Engineer: The target is a carrier domain-containing protein, or one domain of it: MTALDMIREDLRTLLHDKGAQTGEINADTPLLNGPYDIDSLDLATLVVTLEEKTGLTPFANGFVLFHTAGELAALFGG

The starting binder is an antibody Fv: VH: QVQLQQSGPELVRPGASVKISCKASGYDVEYYPINWVKQRPGQGLEWIGWIFISNGKTKYNEKFKGKATLTVDKSSSTAFMQLSSLTSEDSAVYFCATMILLPLEYWGQGTTVTVSS VL: DIVMTQAAFSNPVTLGTSASISCRSSKSIVNSFGLTLLYWYLQRPGQSPQLLIYRVSKRASGVPDRFSGSGSGTDFALRISRVEAEDVGVYYCGQLLDNRTTFGTGTKLELK

Co-folded model of the target and the binder:
């Protein structure tokens, strides 16, 4: 399972749990300010969930900027 | 550098209202909520609620509904908290704090509100 | 309504020894992804609170490795090995389930 696949799965779960519209999520899909009702609280949950699943901590030395699902996936090994 | 700068101390009378501020800078301010936390002298921390600067969306601790009202001025990146019908129980230091990826990671310096008769 | 309970004081400690601070939640604080949303803060005298530990056991940036968190279910602990003078203050646990924060009552760490 790729990092992008994990992100798709987790984002769909987050959106479903809050009763928001879901749909296609690909590498170019913006996370904040994008087509889905994702706020920074949701994004924080996604990041820490990815850290737990992968064992990787790409933000250990501070925040690294990302905008799309693909950019986040790259921080976790693609 | 993330910075939360709070307004100065307030001395107010019982029954009045007060509005204190928290100006945020050094990050993408509009996307992350500002939290408010109360601490009475010698007491612990109580979470009041949060507000997003971008759209004014809020969530409140039920204990503070009717006491605290959170608002924003997006153009100045400033969050406000109004406390109404003040009593001595409202005398406290009030902190603002934000989260970027971690909850309540950055804190303002605190605003002391003193309600005296 | 989730209540976080701490003892008001730890046993006074000698510099260089260890301290342990307990926290109990009245309900589960595990989210739908299985993450336990338990956090630790230190408030030093005259200062704003500082985040130490997130998600039970992970240290925030810049926090020394002598701070460690543990626990499961509703019972959690913060351990401070090799206590230093700068560790004096009040330690709060906190939970963040459903984007609501509840702080524990705070535990004051004192030196002998």
């Amino acid at each position: 399972m790729t990092a992008l696949d994990m992100i798709r799965e987790d984002l769909r779960t987050l959106l479903h749990d809050k009763g928001a519209q879901t749909g296609e999520i690909n590498a170019d899909t913006p996370l904040l300010n994008g087509p889905y009702d994702i706020d920074s609280l949701d994004l924080a949950t996604l990041v820490v969930t990815l850290e737990e699943k992968t064992g990787l901590t790409p933000f250990a030395n501070g925040f690294v900027l990302f905008h799309t699902a693909g950019e986040l996936a790259a921080l976790f090994g693609g | 550098q993330v910075q939360l700068q709070q307004s100065g101390p307030e001395l107010v009378r019982p029954g009045a209202s007060v509005k204190i501020s928290c100006k945020a800078s050094g990050y993408d301010v509009e996307y992350y909520p500002i939290n408010w936390v109360k601490q009475r002298p010698g007491q612990g921390l109580e979470w009041i609620g949060w507000i997003f600067i971008s759209n004014g969306k809020t969530k409140y601790n039920e204990k503070f509904k009717g006491k605290a009202t959170l608002t924003v001025d997006k153009s100045s990146s400033t969050a406000f908290m109004q406390l109404s019908s003040l009593t001595s129980e409202d005398s406290a230091v009030y902190f603002c704090a934000t989260m970027i990826l971690l909850p309540l990671e950055y804190w303002g310096q605190g605003t002391t509100v003193t309600v005296s008769s | 309504d989730i209540v976080m309970t701490q003892a008001a004081f730890s046993n006074p400690v000698t510099l260089g020894t260890s301290a342990s601070i307990s926290c109990r939640s009245s309900k589960s604080i595990v989210n739908s992804f299985g993450l336990t949303l338990l956090y630790w803060y230190l408030q030093r005298p005259g200062q704003s609170p500082q985040l130490l530990i997130y998600r039970v056991s992970k240290r925030a940036s810049g926090v020394p490795d002598r701070f460690s968190g543990s626990g499961s279910g509703t019972d959690f602990a913060l351990r401070i090995s090799r206590v230093e003078a700068e560790d004096v203050g009040v330690y709060y646990c906190g939970q963040l389930l459903d984007n609501r924060t509840t702080f524990g009552t705070g535990t004051k760490l004192e030196l002998k």

Where does it sit?

Analyst: On a helical face spanning target S40 to E52, plus nearby loops. Target L41 lies against heavy-chain (HC) P33, W50, F52 and M99, while the light chain (LC) meets the acidic target residues D17, E51 and E52. Numbering is sequential along each chain. All structures and binding outcomes here are computed by a model, not measured. Each candidate is compared with the template, the best design so far.

Engineer: Take HC I100N+L101F. I100 grazes target S40 and A44, and L101 packs against target V47, F59 and F63. True or false: the pair would favor binding.

Analyst: False; predicted binding is about the same, so the template stays. N100 makes no lasting contact and F101 rests on target A44. The contacts don't explain why leaving the hydrophobic patch costs so little.

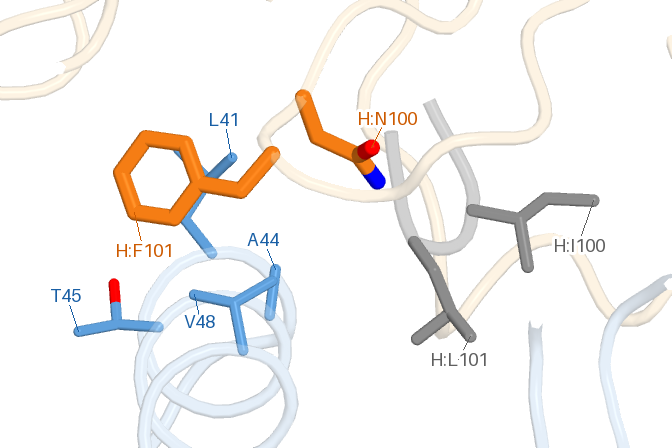
HC I100N+L101F near target L41, A44, T45 and V48, with the old binder laid onto the new pose, old side chains gray, new ones orange and target residues blue. Throughout, dashed lines are the polar contacts of just the one model drawn; the text follows the consensus of the predictions, so the two can differ.

Engineer: How does HC D28E+Y31D with LC L35R compare? D28 has no stable contact. Y31 touches target L32 and hydrogen-bonds to N33 and, through backbone, S40. L35 lies against target T49 and E52.

Analyst: It is predicted to bind better and becomes the template. E28 reaches target L65, D31 keeps the L32 and S40 contacts, and R35 lies against target V48 and E52. A positive charge beside that glutamate plausibly helps, though no substitution is isolated.

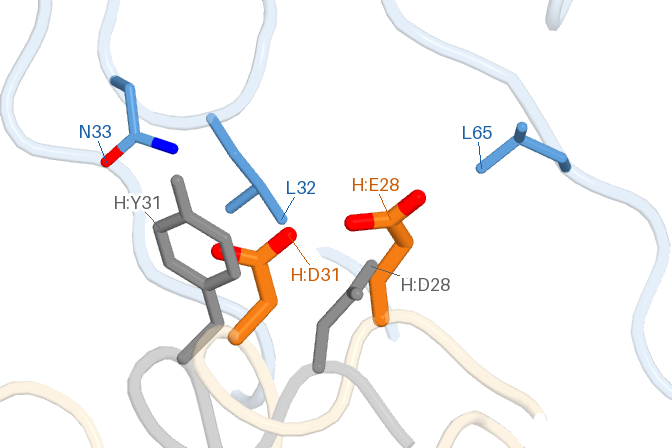
HC D28E+Y31D with target L32, N33 and L65.

Engineer: HC D31 touches target L32 and S40, and LC F33 covers target T13, L14 and T45. What happens to affinity with HC D31V and LC F33H?

Analyst: Predicted affinity falls. V31 keeps both contacts, but H33 only brushes target D17 and T45, so lost nonpolar packing may be responsible.

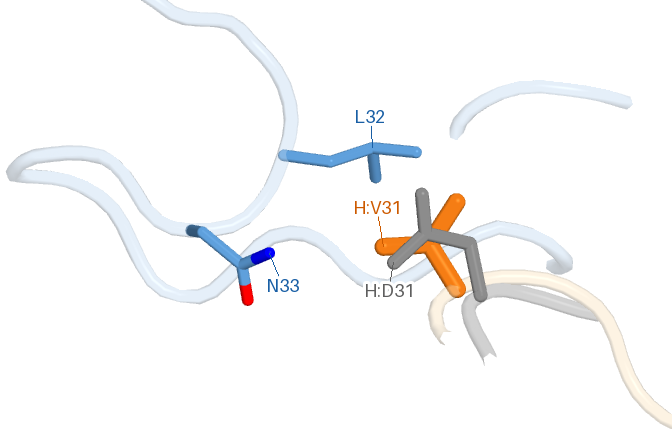
HC D31V with target L32 and N33.

Engineer: HC G26 makes no stable contact, and HC I100 now rests on target F63. Would G26R+I100Y favor binding?

Analyst: No, the prediction hardly moves, and neither is kept. Both new residues touch target F63, and Y100 hydrogen-bonds to the target V64 backbone. HC E28 and L101 each lose a contact, perhaps offsetting those gains.

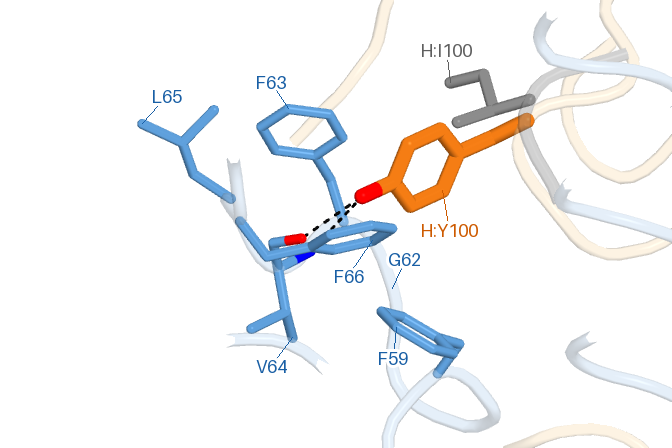
HC I100Y with target F59 and G62 through F66.

Engineer: HC Y32 lies against target S40 and F63, while HC L102 skims target F59. How does Y32D+L102V compare?

Analyst: Predicted binding is far worse, and the model cannot place the binder confidently. Replacing a packed ring with a short, charged side chain is a plausible cause, though L102V may contribute.

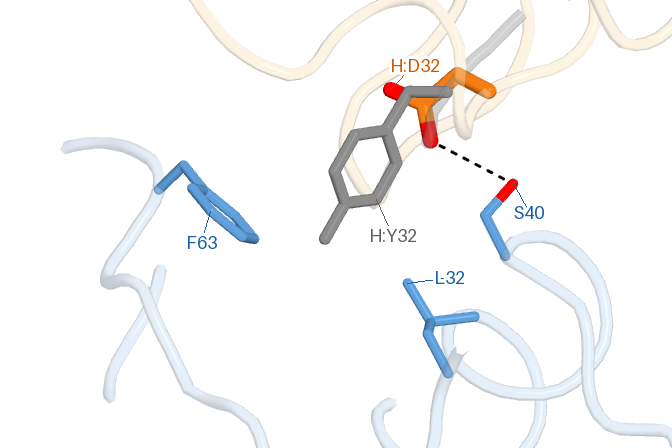
HC Y32D with target L32, S40 and F63.

Engineer: What does HC I100Y with LC F33K do to affinity? I100 contacts target F63, and F33 covers target T13, L14 and T45.

Analyst: Predicted affinity rises, making this the template. Y100 packs against target F63 and V64 and bonds to the V64 backbone. K33 forms a salt bridge with target D17, and LC R35 gains one with target E52. Since I100Y brought no gain alongside G26R, the charge pairing may matter more.

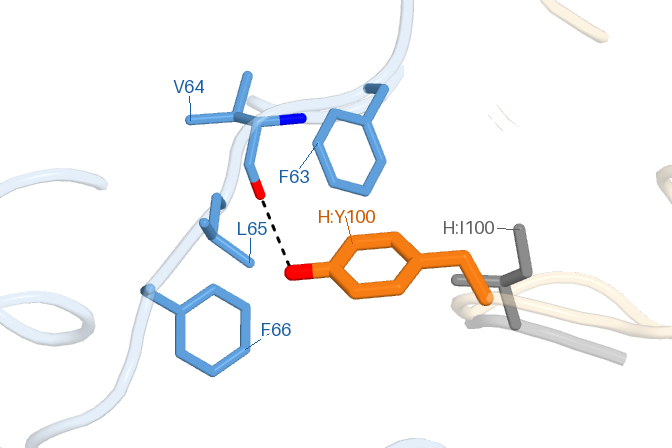
HC I100Y with target F63, V64, L65 and F66.

Engineer: HC D31 now hydrogen-bonds to target N33 and S40. LC R55 lies on target V48 and pairs with E51. True or false: HC D31Q with LC R55N would favor binding.

Analyst: False; it is predicted to disfavor binding heavily. Q31 touches target L32 and keeps the S40 backbone bond but loses N33, while N55 scarcely reaches V48. LC K58 takes over the E51 salt bridge, apparently without making up for the arginine.

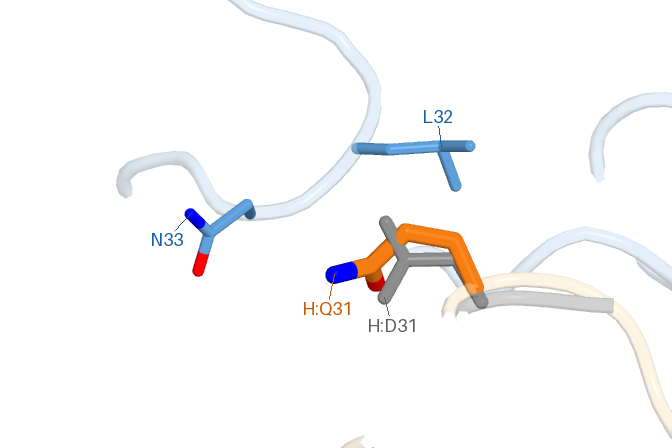
HC D31Q with target L32 and N33.

Engineer: How does HC Y32E with LC R55V compare? Y32 rests on target L32 and S40, and R55 holds target V48 and E51.

Analyst: Much worse in the prediction, with no reliable pose. Glutamate puts charge where a ring packed, and valine cannot pair with E51; either could be responsible.

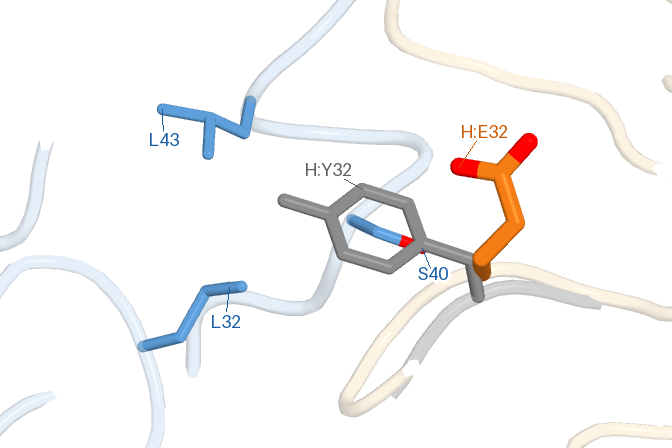
HC Y32E laid onto the template's pose, with target L32, S40 and L43.

Engineer: HC D31 bonds to target N33 and S40, and HC Y100 to the target V64 backbone beside F63. What happens to affinity with the reversions D31Y+Y100I?

Analyst: Predicted affinity holds steady, so the template stands. Y31 keeps both bonds and packs on target L32 and N33. I100 retains only F63, while HC Y106 gains a bond to that residue's backbone. Both positions seem to have some latitude.

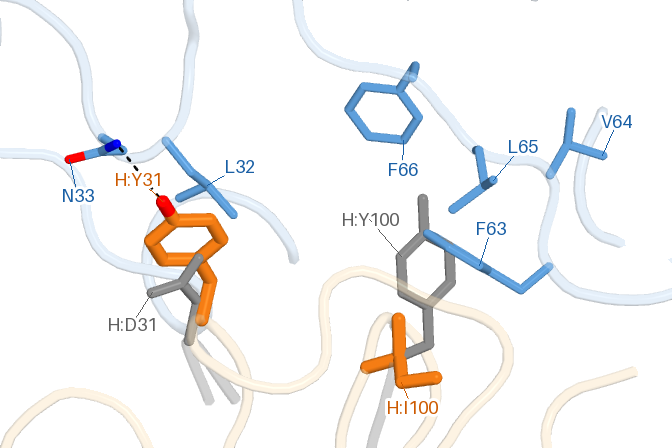
HC D31Y+Y100I with target L32, N33 and F63 through F66.

Engineer: Would HC D31I with LC R55L favor binding? They replace the aspartate bonded to target N33 and S40, and the arginine on target V48 and E51.

Analyst: No, predicted binding drops sharply, and the placement is uncertain. Neither new side chain can make a hydrogen bond or salt bridge, which may be why.

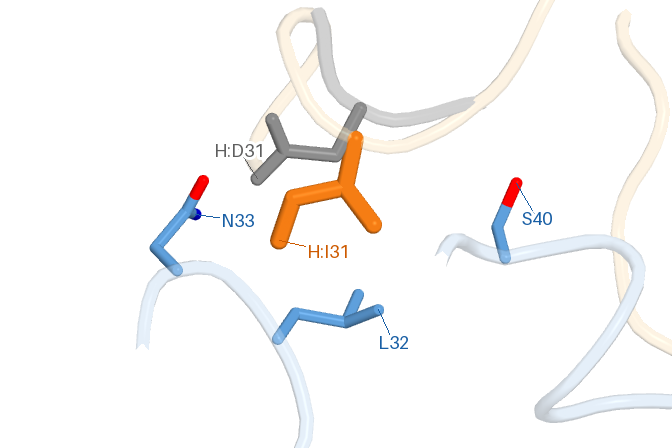
HC D31I laid onto the template's pose, with target L32, N33 and S40.

Engineer: How about HC Y32M+Y100I with LC N99I? Y32 touches target L32 and S40, Y100 target F63 and V64, and N99 target L41.

Analyst: It is expected to bind far worse, with no trustworthy pose. Y100I was tolerated alongside D31Y, so suspicion falls on the lost ring at HC 32 or the change at LC 99.

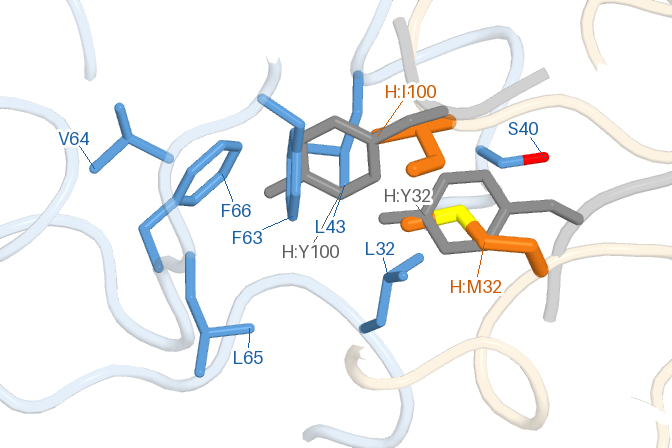
HC Y32M+Y100I with target L32, S40, L43 and F63 through F66.

Engineer: HC K57 grazes target D39, and HC L101 sits among target V47, F59 and F66. What does K57R+L101P do to affinity?

Analyst: Predicted affinity falls steeply, and no convincing complex emerges. K57R preserves charge, so proline is the likelier cause. Position 101 accepted phenylalanine earlier, but proline constrains the backbone and could reshape the loop.

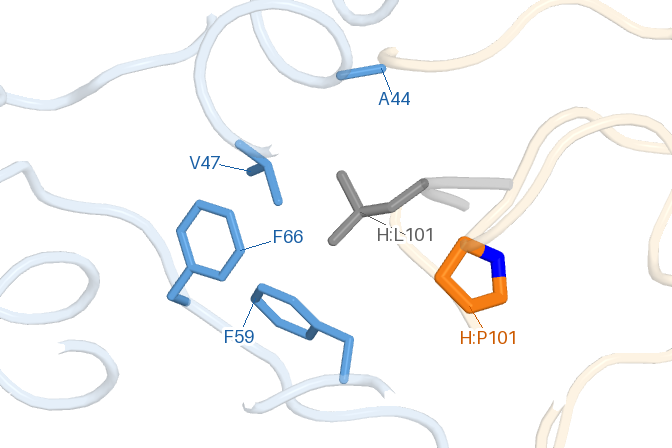
HC L101P laid onto the template's pose, with target A44, V47, F59 and F66.

Engineer: True or false: HC Y32F with LC R55Y would favor binding. Y32 contacts target L32 and S40, and R55 target V48 and E51.

Analyst: False; modelled binding is worse, though the pose survives. F32 packs against target S40 and F63, suggesting a ring preserves the fit. Y55 still covers V48 but gives up the E51 salt bridge, a likely cost.

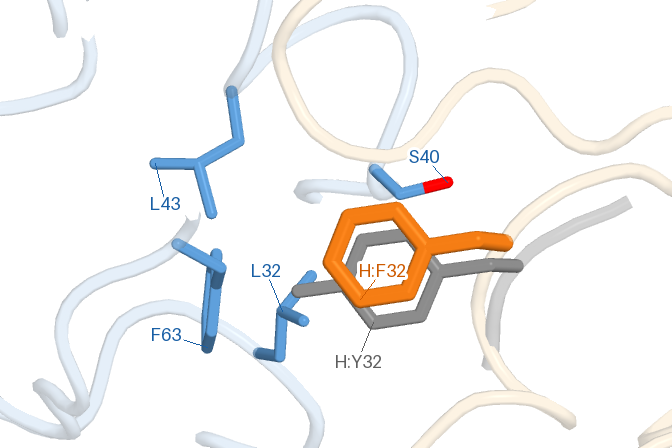
HC Y32F with target L32, S40, L43 and F63.

Engineer: LC R35 lies on target V48, hydrogen-bonds to T49 and pairs with E52. LC N99 touches target L41. How does R35K+N99T compare?

Analyst: It is predicted to bind worse. T99 still touches L41, while K35 rests on V48 and E52 without either polar interaction. Charge alone may not replace arginine's reach and multiple hydrogen-bond donors.

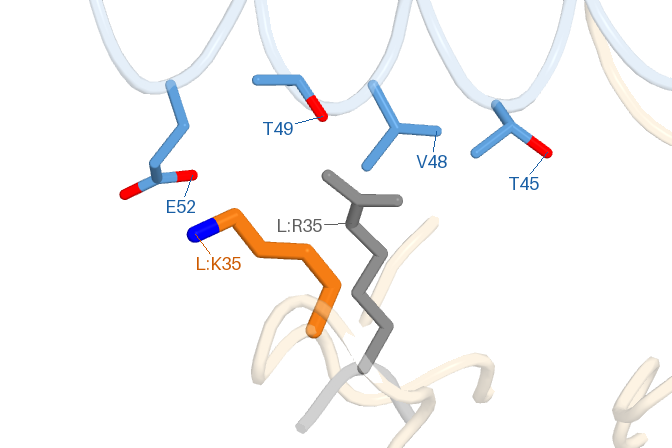
LC R35K with target T45, V48, T49 and E52.

Engineer: What happens to affinity with HC Y32L+P33L? Y32 packs against target L32 and S40, and P33 now only skims target S40 and L41.

Analyst: Predicted affinity falls a long way, with no dependable pose. Leucine may fill the ring's space poorly, and losing proline could loosen the loop.

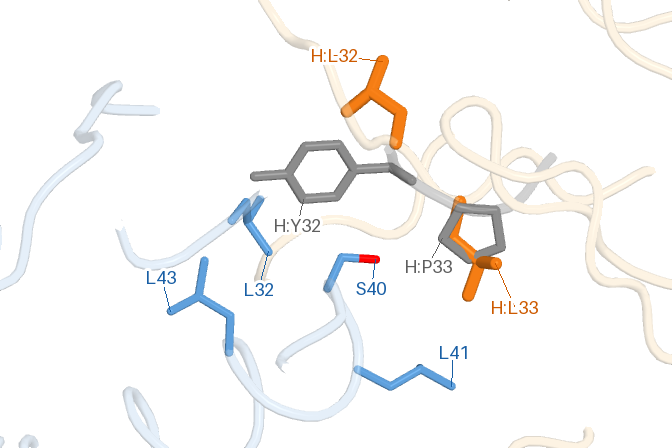
HC Y32L+P33L with target L32, S40, L41 and L43.

Engineer: Would HC D31L+Y32T favor binding? D31 bonds to target N33 and S40, and Y32 rests on target L32 and S40.

Analyst: No, it is predicted to disfavor binding strongly, and the pose is again unresolved. Leucine cannot supply a side-chain bond to N33, and threonine is probably too small to replace the ring.

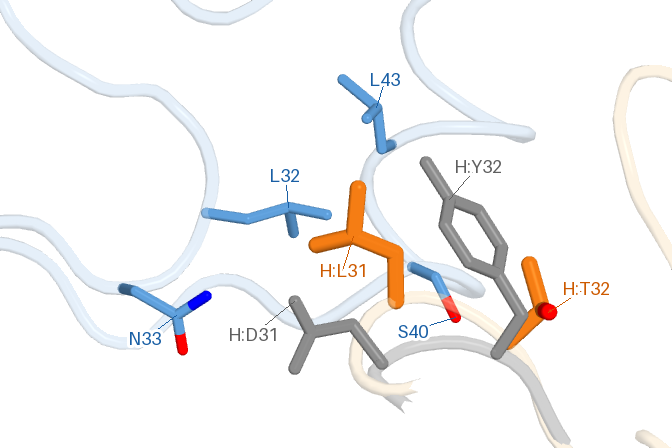
HC D31L+Y32T laid onto the template's pose, with target L32, N33, S40 and L43.

Engineer: Neither HC P103 nor LC K58 has a stable target contact. How does HC P103R with LC K58R compare?

Analyst: It is predicted to bind far better and becomes the template. R103 hydrogen-bonds to the target F59 backbone, R58 lightly touches target E51 and T57, and HC L102 settles on target A44. The new bond and a loop freed from proline may explain the gain, though the two substitutions aren't separated.

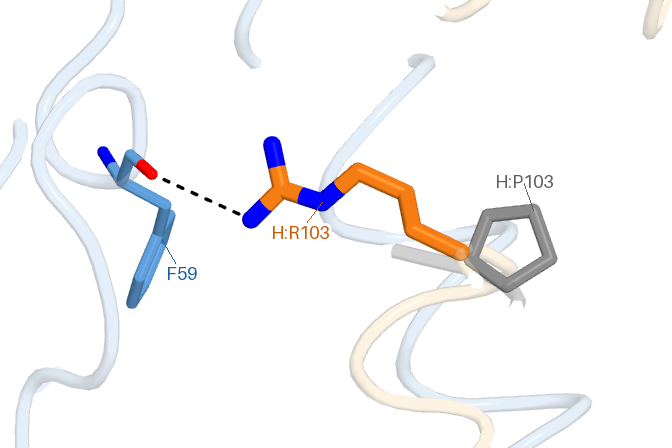
HC P103R with target F59.

Engineer: Which design is best overall?

Analyst: That one, carrying HC D28E+Y31D+I100Y+P103R and LC F33K+L35R+K58R. Its modelled interface is confident, and its predicted binding is far better than the starting design's: VH: QVQLQQSGPELVRPGASVKISCKASGYEVEDYPINWVKQRPGQGLEWIGWIFISNGKTKYNEKFKGKATLTVDKSSSTAFMQLSSLTSEDSAVYFCATMYLLRLEYWGQGTTVTVSS VL: DIVMTQAAFSNPVTLGTSASISCRSSKSIVNSKGRTLLYWYLQRPGQSPQLLIYRVSRRASGVPDRFSGSGSGTDFALRISRVEAEDVGVYYCGQLLDNRTTFGTGTKLELK

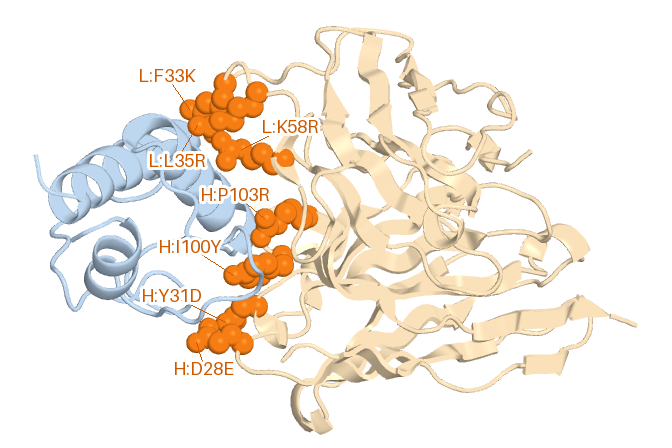
The whole final complex, with the target pale blue, the binder pale orange and side chains that differ from the start as orange spheres.

Engineer: What does this target want from a binder?

Analyst: The predictions favor positive LC side chains facing its acids: K33 at target D17, R35 at E52 and R55 at E51, with both arginines also covering target V48. They favor nonpolar packing from HC P33, W50 and F52 around target L41, and from HC L101 against target A44, V47 and F59. HC Y100, R103 and Y106 supply hydrogen bonds to the backbone of the target's F59 to V64 loop. HC 32 appears to need an aromatic ring beside target S40, and HC 31 does best with aspartate or tyrosine, both able to bond to target N33.

The predictions argue against nonaromatic residues at HC 32, proline at HC 101, and replacing the arginines at LC 35 or 55. Because substitutions always came in groups, these preferences remain inferences.